# Designing a minibinder against Rpo3

The target is DNA-directed RNA polymerase subunit Rpo3.

Target sequence: MKIEILEKENGSIKFVLDESNPAFANALRRIMIAEVPTLAIDEVEFFENNSALYDEMISHRLGLIPIITKLREYNFRDECTCKGKGCSSCTVTLSLSKKGPVTVYSGDLKSSDKEAVPADLNIPIVKLREGQKIKLEASAVLGRGRVHAKWQPGVISYKYFDEEKGKGDKFLFTVESNGSLKPEQIVAEAAKILGAKAKEFGKELK

Starting binder sequence: QKLSRYQRFALRALFSGSYFKFEGKSKNGGRRYKLSKSDDPEIFLKYLAAFFYFDEDIDDDKFLEYARLFYRYFLQ

The predicted pose of the binder on its target:
């Protein structure tokens, strides 16, 4: 099984998977979408909000911000020694405190981990007029795309490399990251997860 | 009709049918919200409108076009 990178852009990669089969190609794609973990905001606590947007609307915008994720730095909350309560090993805290008049952007979030910050700093969250204030704390946690789409690391597709034949052992993959992980990290982590699943299955057969 | 990477990803995530639900106040008096699942399409449309609220270059016709495009793309 061989991999050849054809194109590598900022946030996107195209590669060829050669000497493979449809079952493996589909398994790799499914794991990239469903199992590769990313950080995403899952809880928000508001202390002040007299802006034009309700707490729920601001929370929804915050939850959709891709957060740069360092793989293996955080525990899943349900597997953490804090037993789901939240601690520095499973949770990134992002705080926001602003007074108008100003437009508040994703880059205004202050993270408890300097390396776990919004991947795009220019996403508008809310406009504050004179006399309006917002103060909140958001909690980002690891999650998997199979639980919720906000944890999906990007858009992944593949097709037969030879489109005219519509068959063979060679596939063209396109991976577009949302910014939480580099596209090559998405592929590499998915391959590791697939390998670990195959090893676990082999142990069960013995 | 060129959407940003965030807008494309965010619209894909919105079709998962989720909203933030009030969970009560904390000990410090903060209002707490946690992501919850819902199949209610009205909640989806409400949050889609709020998502594009700050894009002043998108008029109503373009907004509806993007919403219909992403609805077809993600719900099929």
């Amino acid at each position: 099984m061989k991999i050849e990178i054809l194109e590598k852009e900022n946030g996107s990669i195209k590669f060829v998977l050669d000497e493979s089969n449809p079952a493996f190609a589909n398994a790799l794609r499914r794991i990239m979408i469903a199992e590769v973990p990313t950080l995403a905001i899952d809880e928000v606590e508001f202390f002040e909000n007299n802006s034009a947007l309700y707490d729920e609307m601001i929370s929804h915008r915050l939850g959709l911000i891709p957060i740069i994720t360092k793989l293996r730095e955080y525990n899943f909350r349900d597997e953490c020694t804090c037993k789901g309560k939240g601690c520095s090993s499973c949770t990134v805290t992002l705080s926001l405190s602003k007074k108008g008049p100003v437009t508040v952007y994703s880059g205004d979030l202050k993270s408890s981990d300097k390396e776990a910050v919004p991947a795009d700093l220019n996403i508008p969250i809310v406009k504050l007029r004179e006399g309006q204030k917002i103060k909140l704390e958001a909690s980002a946690v690891l999650g998997r795309g199979r639980v919720h789409a906000k944890w999906q690391p990007g858009v992944i597709s593949y097709k037969y490399f030879d489109e005219e034949k519509g068959k063979g052992d060679k596939f063209l993959f396109t991976v577009e990251s949302n910014g939480s992980l580099k596209p090559e990290q998405i592929v590499a982590e998915a391959a590791k997860i697939l390998g670990a699943k195959a090893k676990e299955f082999g142990k069960e057969l013995k | 009709q060129k959407l940003s990477r965030y807008q494309r990803f965010a619209l894909r995530a919105l079709f998962s049918g989720s909203y933030f639900k009030f969970e009560g106040k904390s000990k410090n008096g903060g209002r707490r919200y946690k992501l919850s699942k819902s199949d209610d399409p009205e909640i989806f449309l409400k949050y889609l409108a709020a998502f594009f609220y700050f894009d002043e270059d998108i008029d109503d016709d373009k907004f509806l076009e993007y919403a219909r495009l992403f609805y077809r793309y993600f719900l099929q």

All structures and outcomes here are computed predictions, not measurements.

## Step 1: Arg12→Gln

With Arg12→Gln, in the binder's first helix, the design ranks about the same. Arginine hydrogen-bonds to target Gln152 and rests against target Val155. The shorter glutamine keeps only the hydrogen bond, so neither the charge nor the extra reach seems essential. The starting sequence remains the working design.

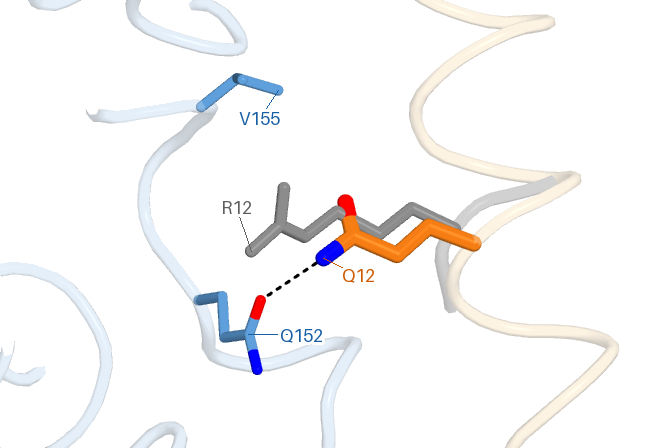
Arg12→Gln beside target Gln152 and Val155, with the old side chain gray, the new one orange and target residues blue. In every panel, a dashed line is a polar contact in that particular model; the discussion ignores those that don't recur across predictions.

## Step 2: Ala50→Ser

Ala50→Ser, in the second helix, raises predicted affinity and enters the working design. Both residues lie against target Met57 and hydrogen-bond through their backbone to target Arg61, while the first helix loses some packing. Serine adds a hydroxyl with little bulk, but the contacts do not explain the gain.

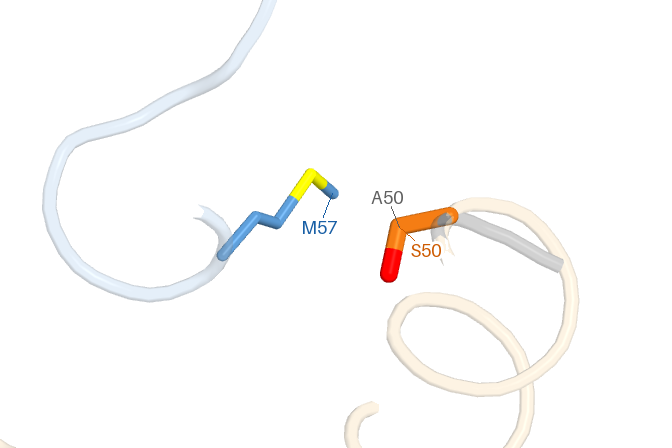
Ala50→Ser next to target Met57.

## Step 3: Arg32→Leu

Computed binding holds steady with Arg32→Leu, in the second strand. Either side chain lies against target Glu45, which suggests that a hydrocarbon surface serves here about as well as a complementary charge. The working design keeps Arg32.

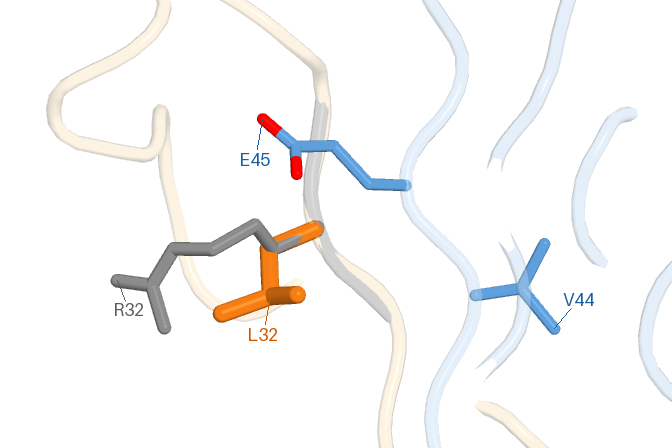
Arg32→Leu with target Val44 and Glu45.

## Step 4: Arg5→Lys

Arg5→Lys, early in the first helix, leaves predicted affinity about level. Arginine forms a salt bridge with target Glu176 and touches target Asn178. Lysine instead leans on that glutamate and hydrogen-bonds to the backbone of target Ser177. The exchange appears even, and Arg5 stays.

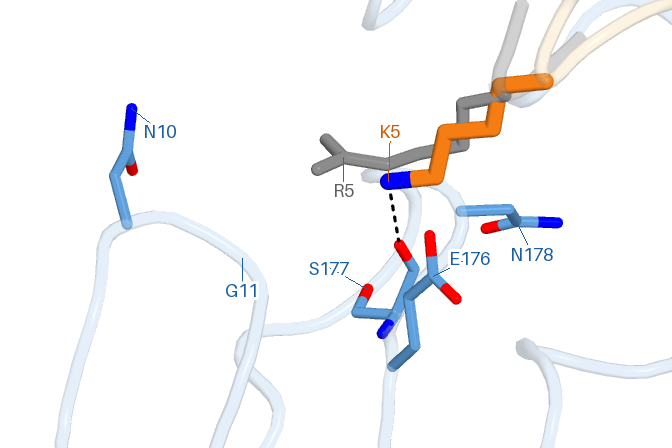
Arg5→Lys near target Glu176, Ser177 and Asn178.

## Step 5: Phe9→Arg/Phe44→Ala

The design carrying Phe9→Arg/Phe44→Ala ranks better. In the first helix, Phe9 sits against target Lys150, Gln152 and Asn178. Arginine packs against target Leu64 and Lys150 and also hydrogen-bonds to the target backbone at Leu64, Lys150 and Gln152. Its guanidinium group can donate to carbonyl oxygens, as a phenyl ring cannot.

Binder position 44, in the second helix, has no lasting target contact with either residue. Arg9 is therefore the likelier cause, though this step does not separate the two. Both substitutions are carried forward.

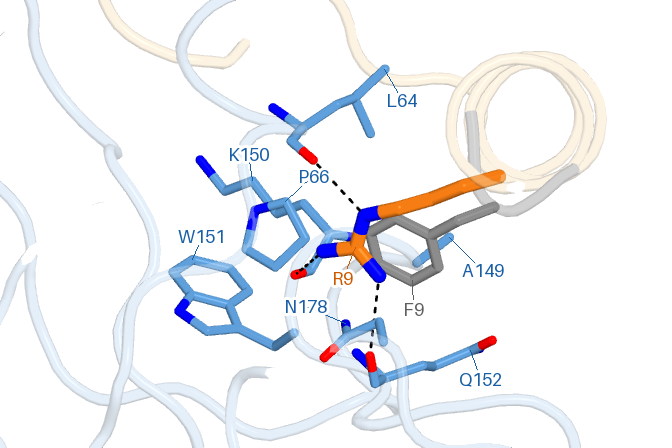
Phe9→Arg among target Leu64, Lys150, Gln152 and Asn178.

## Step 6: Asp39→Asn/Ser50→Ala

After Asp39→Asn/Ser50→Ala, computed binding is essentially unchanged. Binder position 39 is in a loop and holds no steady contact before or after. The restored Ala50 meets target Met57 and Arg61 just as serine does. Serine's earlier advantage may thus depend on context, or Asn39 may offset its loss. The working design retains Asp39 and Ser50.

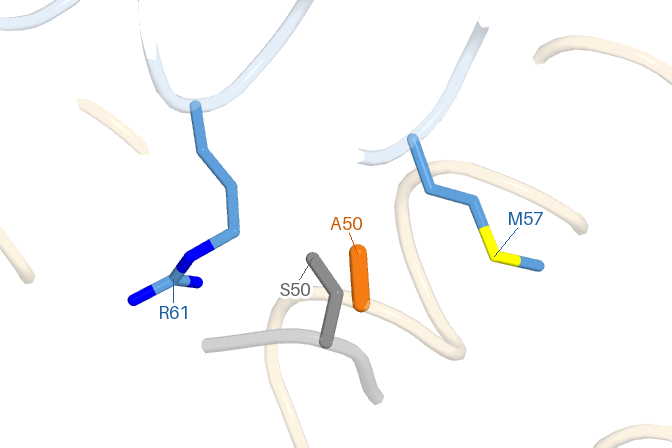
Ser50→Ala beside target Met57 and Arg61.

## Step 7: Phe20→His/Arg32→Glu

Predicted affinity falls with Phe20→His/Arg32→Glu. Beforehand, Phe20 in the first strand covers target Asp42, Ser59 and His60, while Arg32 pairs with target Glu43 and lies along target Glu45. The variant cannot be placed reliably on the target, so its contacts are unknown.

A glutamate facing that acidic strand may be repelled, and histidine may be too polar to replace the phenyl ring. Either or both could be responsible, and neither is kept.

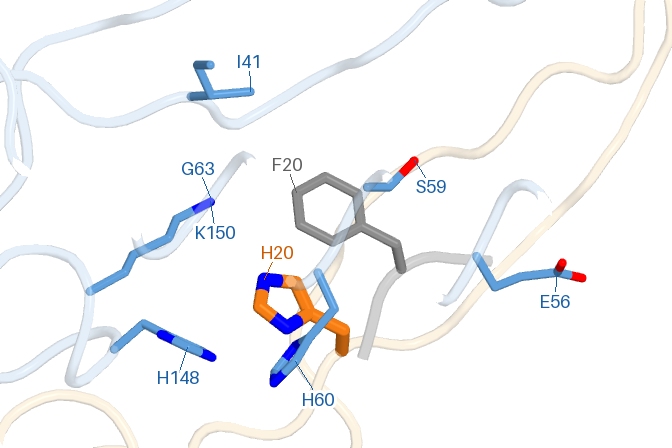
Phe20→His, with the variant laid onto the earlier design's pose, near target Ser59, His60 and Gly63.

## Step 8: Tyr19→Gln

Tyr19→Gln, in the first strand, ranks level with the working design. Tyrosine touches target His60, whereas glutamine finds no regular partner. That ring contact appears dispensable, but removing it brings no gain, and Tyr19 remains.

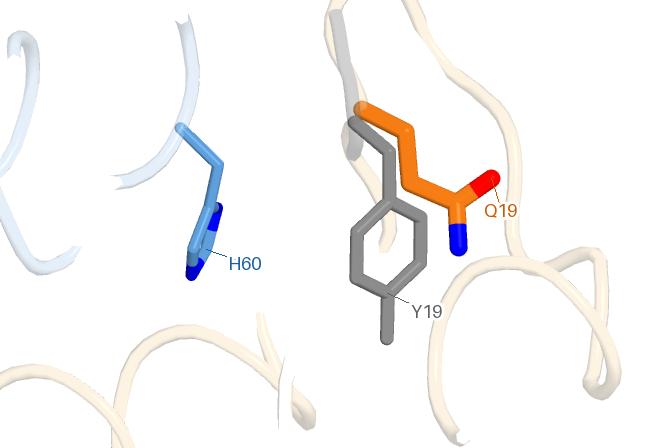
Tyr19→Gln near target His60.

## Step 9: Ala10→Val/Leu14→Ile

Computed binding goes up with Ala10→Val/Leu14→Ile, both in the first helix. Alanine only grazes target Leu64, and the larger valine settles against it. Leu14 has no persistent contact, while isoleucine just reaches target His60. Among other shifts, binder Tyr6 gains contact with target Ile65, and binder Tyr53 gains a hydrogen bond to the backbone of target Lys127.

A closer hydrophobic fit against the target helix is a plausible reason, though neither substitution can be credited alone. Both join the working design.

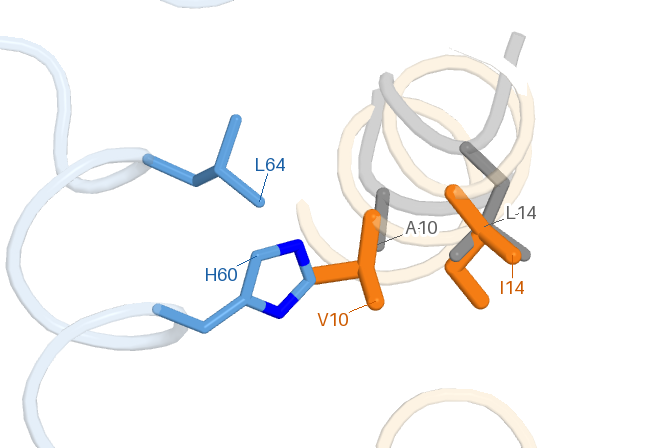
Ala10→Val/Leu14→Ile facing target His60 and Leu64.

## Step 10: Tyr6→Asp/Tyr53→Ile

The Tyr6→Asp/Tyr53→Ile variant ranks worse. In the first helix, Tyr6 nestles among target Arg61, Leu64, Ile65 and Ile123 and hydrogen-bonds to that arginine's backbone. Aspartate keeps only the contact with target Ile123. In the second helix, Tyr53 spans target Ala52, Leu53 and Lys127, whereas isoleucine merely brushes the alanine.

Both sites lose aromatic packing and a hydrogen bond, and aspartate brings a charge to a largely nonpolar patch, so either could account for the decline. Both tyrosines stay.

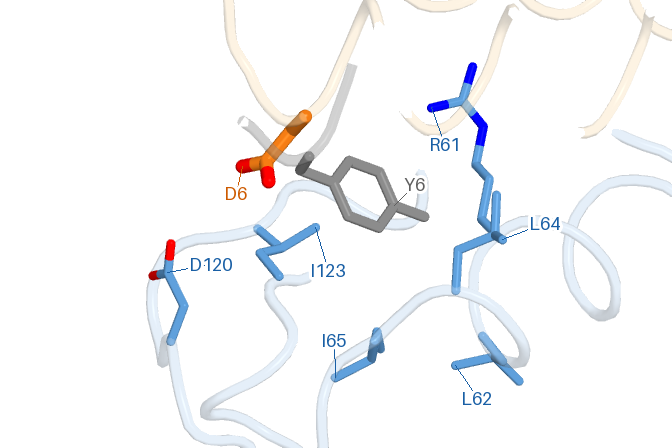
Tyr6→Asp among target Arg61, Leu64, Ile65 and Ile123.

## Step 11: Arg9→Phe/Tyr53→Glu

With Arg9→Phe/Tyr53→Glu, predicted affinity falls steeply. Phenylalanine touches target Leu64 and Lys150 but cannot make arginine's hydrogen bonds to the target backbone. Glu53 scarcely reaches target Leu53 and gives up the hold on target Lys127. Binder Arg5 also loses its salt bridge, and binder Tyr6 its hydrogen bond.

The result fits the proposed roles of both Arg9 and Tyr53, without showing how the cost divides. The pair is discarded.

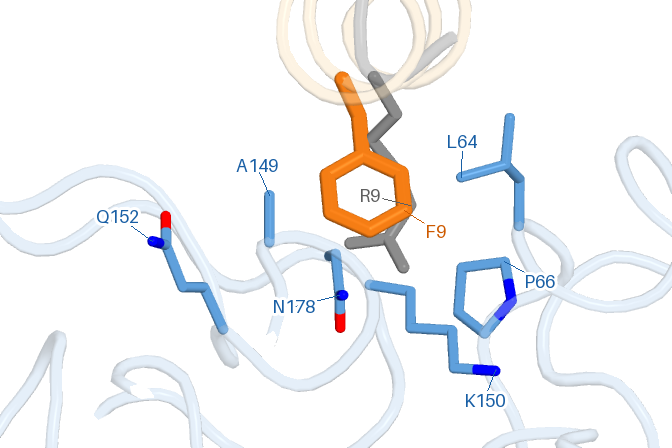
Arg9→Phe near target Leu64, Lys150 and Gln152.

## Step 12: Tyr47→Ser

Computed binding goes down when Tyr47→Ser is made in the second helix. Tyrosine lies across target Glu56, Met57 and His60, and serine maintains none of these contacts. Binder Tyr53 also lets go of target Lys127. This lone substitution suggests that a large side chain is needed to span the gap between the helices. Tyr47 is retained.

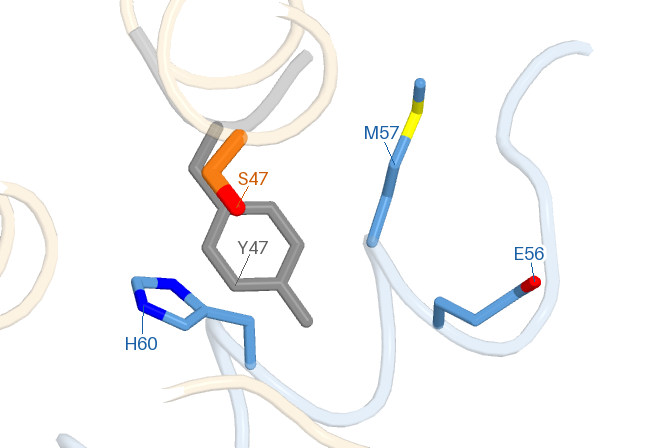
Tyr47→Ser opposite target Glu56, Met57 and His60.

## Step 13: Phe20→Val

Predicted affinity rises with Phe20→Val, in the first strand. Valine keeps the contacts with target Ser59 and His60 and exchanges target Asp42 for target Glu56. Binder Ser18 gains a hydrogen bond to target His60, and binder Arg9 gains packing against target Leu64 and Lys150, although some contacts with target His148 and Met57 disappear.

A compact, beta-branched residue suits a strand and may let its neighbors seat more closely. The working design takes Val20.

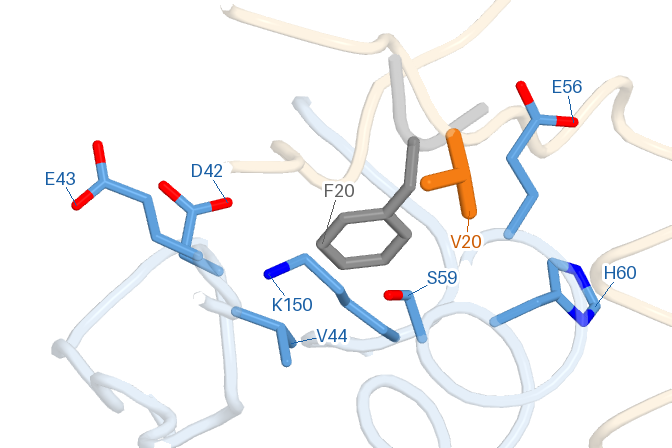
Phe20→Val with target Asp42, Glu56, Ser59 and His60.

## Step 14: Ser16→Glu

Ser16→Glu, at the end of the first helix, ranks about the same. Serine makes only glancing contact with target Ala149, while glutamate rests on it and hydrogen-bonds to target Gln152. Meanwhile, binder Ser50 loses its hydrogen bond to target Arg61. That loss, or the cost of stripping water from a carboxylate, may cancel the added contacts. Ser16 stays.

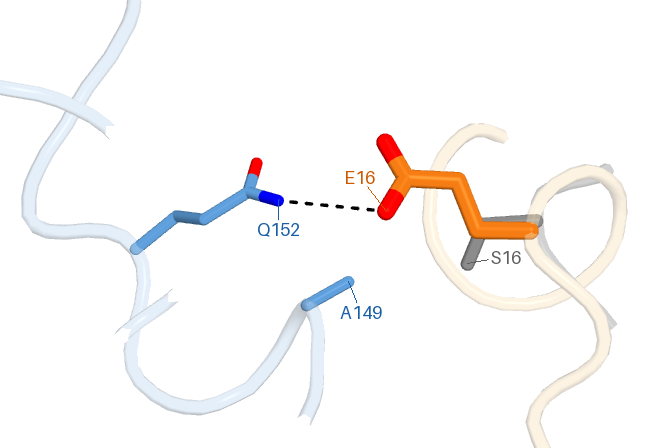
Ser16→Glu beside target Ala149 and Gln152.

## Step 15: Ser18→Lys

Ser18→Lys, in the first strand, sends computed binding sharply down. Serine's hydrogen bond to target His60 is lost, and lysine reaches instead to target His148 and the backbone of target Val147. The second strand's contacts shift too: binder Leu35 leaves target Gly63 and Lys150, and binder Ser36 loses its backbone hydrogen bond to target His148. The long, charged side chain probably disturbs how both strands sit, and it is not adopted.

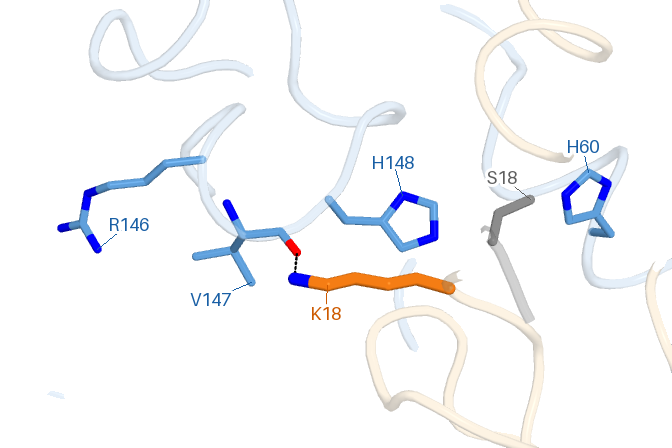
Ser18→Lys near target His60, Val147 and His148.

## The final design

The best design is the one from step 13, which ranks far better than the start and has a confidently predicted interface. It carries Phe9→Arg/Ala10→Val/Leu14→Ile/Phe20→Val/Phe44→Ala/Ala50→Ser.

Final binder sequence: QKLSRYQRRVLRAIFSGSYVKFEGKSKNGGRRYKLSKSDDPEIALKYLASFFYFDEDIDDDKFLEYARLFYRYFLQ

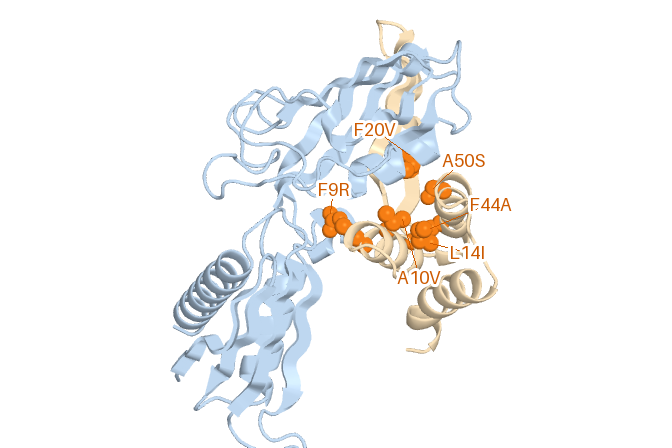
The final complex, with the target pale blue, the binder pale orange and side chains that differ from the start as orange spheres.

## What Rpo3 wants from a binder

In the binder's first helix, the predictions favor tyrosine at 6 and branched hydrophobic residues at 10 and 14, along the target helix bearing His60 and Leu64. They also favor arginine at 9, where the target backbone offers hydrogen-bond acceptors. These preferences all come from paired substitutions. In the second helix, Tyr47 has direct support, Tyr53 appears useful against target Leu53 and Lys127, and a small residue suits position 50.

In the first strand, the predictions favor compact side chains near target His60: serine at 18 and valine at 20. The second strand pairs through the backbones of binder Arg31, Tyr33 and Leu35 with target Phe46, Val44 and Asp42, and binder Phe54 covers target Pro124 to Lys127. These modelled contacts look central, though no step substitutes those binder residues.

The changes to avoid, by these predictions, are lysine at binder position 18 and trimming Tyr47 to serine. Acidic residues at 6, 32 and 53, isoleucine at 53, histidine at 20 and phenylalanine at 9 are also suspect, though none is tested alone. Binder positions 5, 12, 16 and 19 tolerate the substitutions tried, as 32 tolerates leucine, so a contact gained or lost need not change predicted affinity.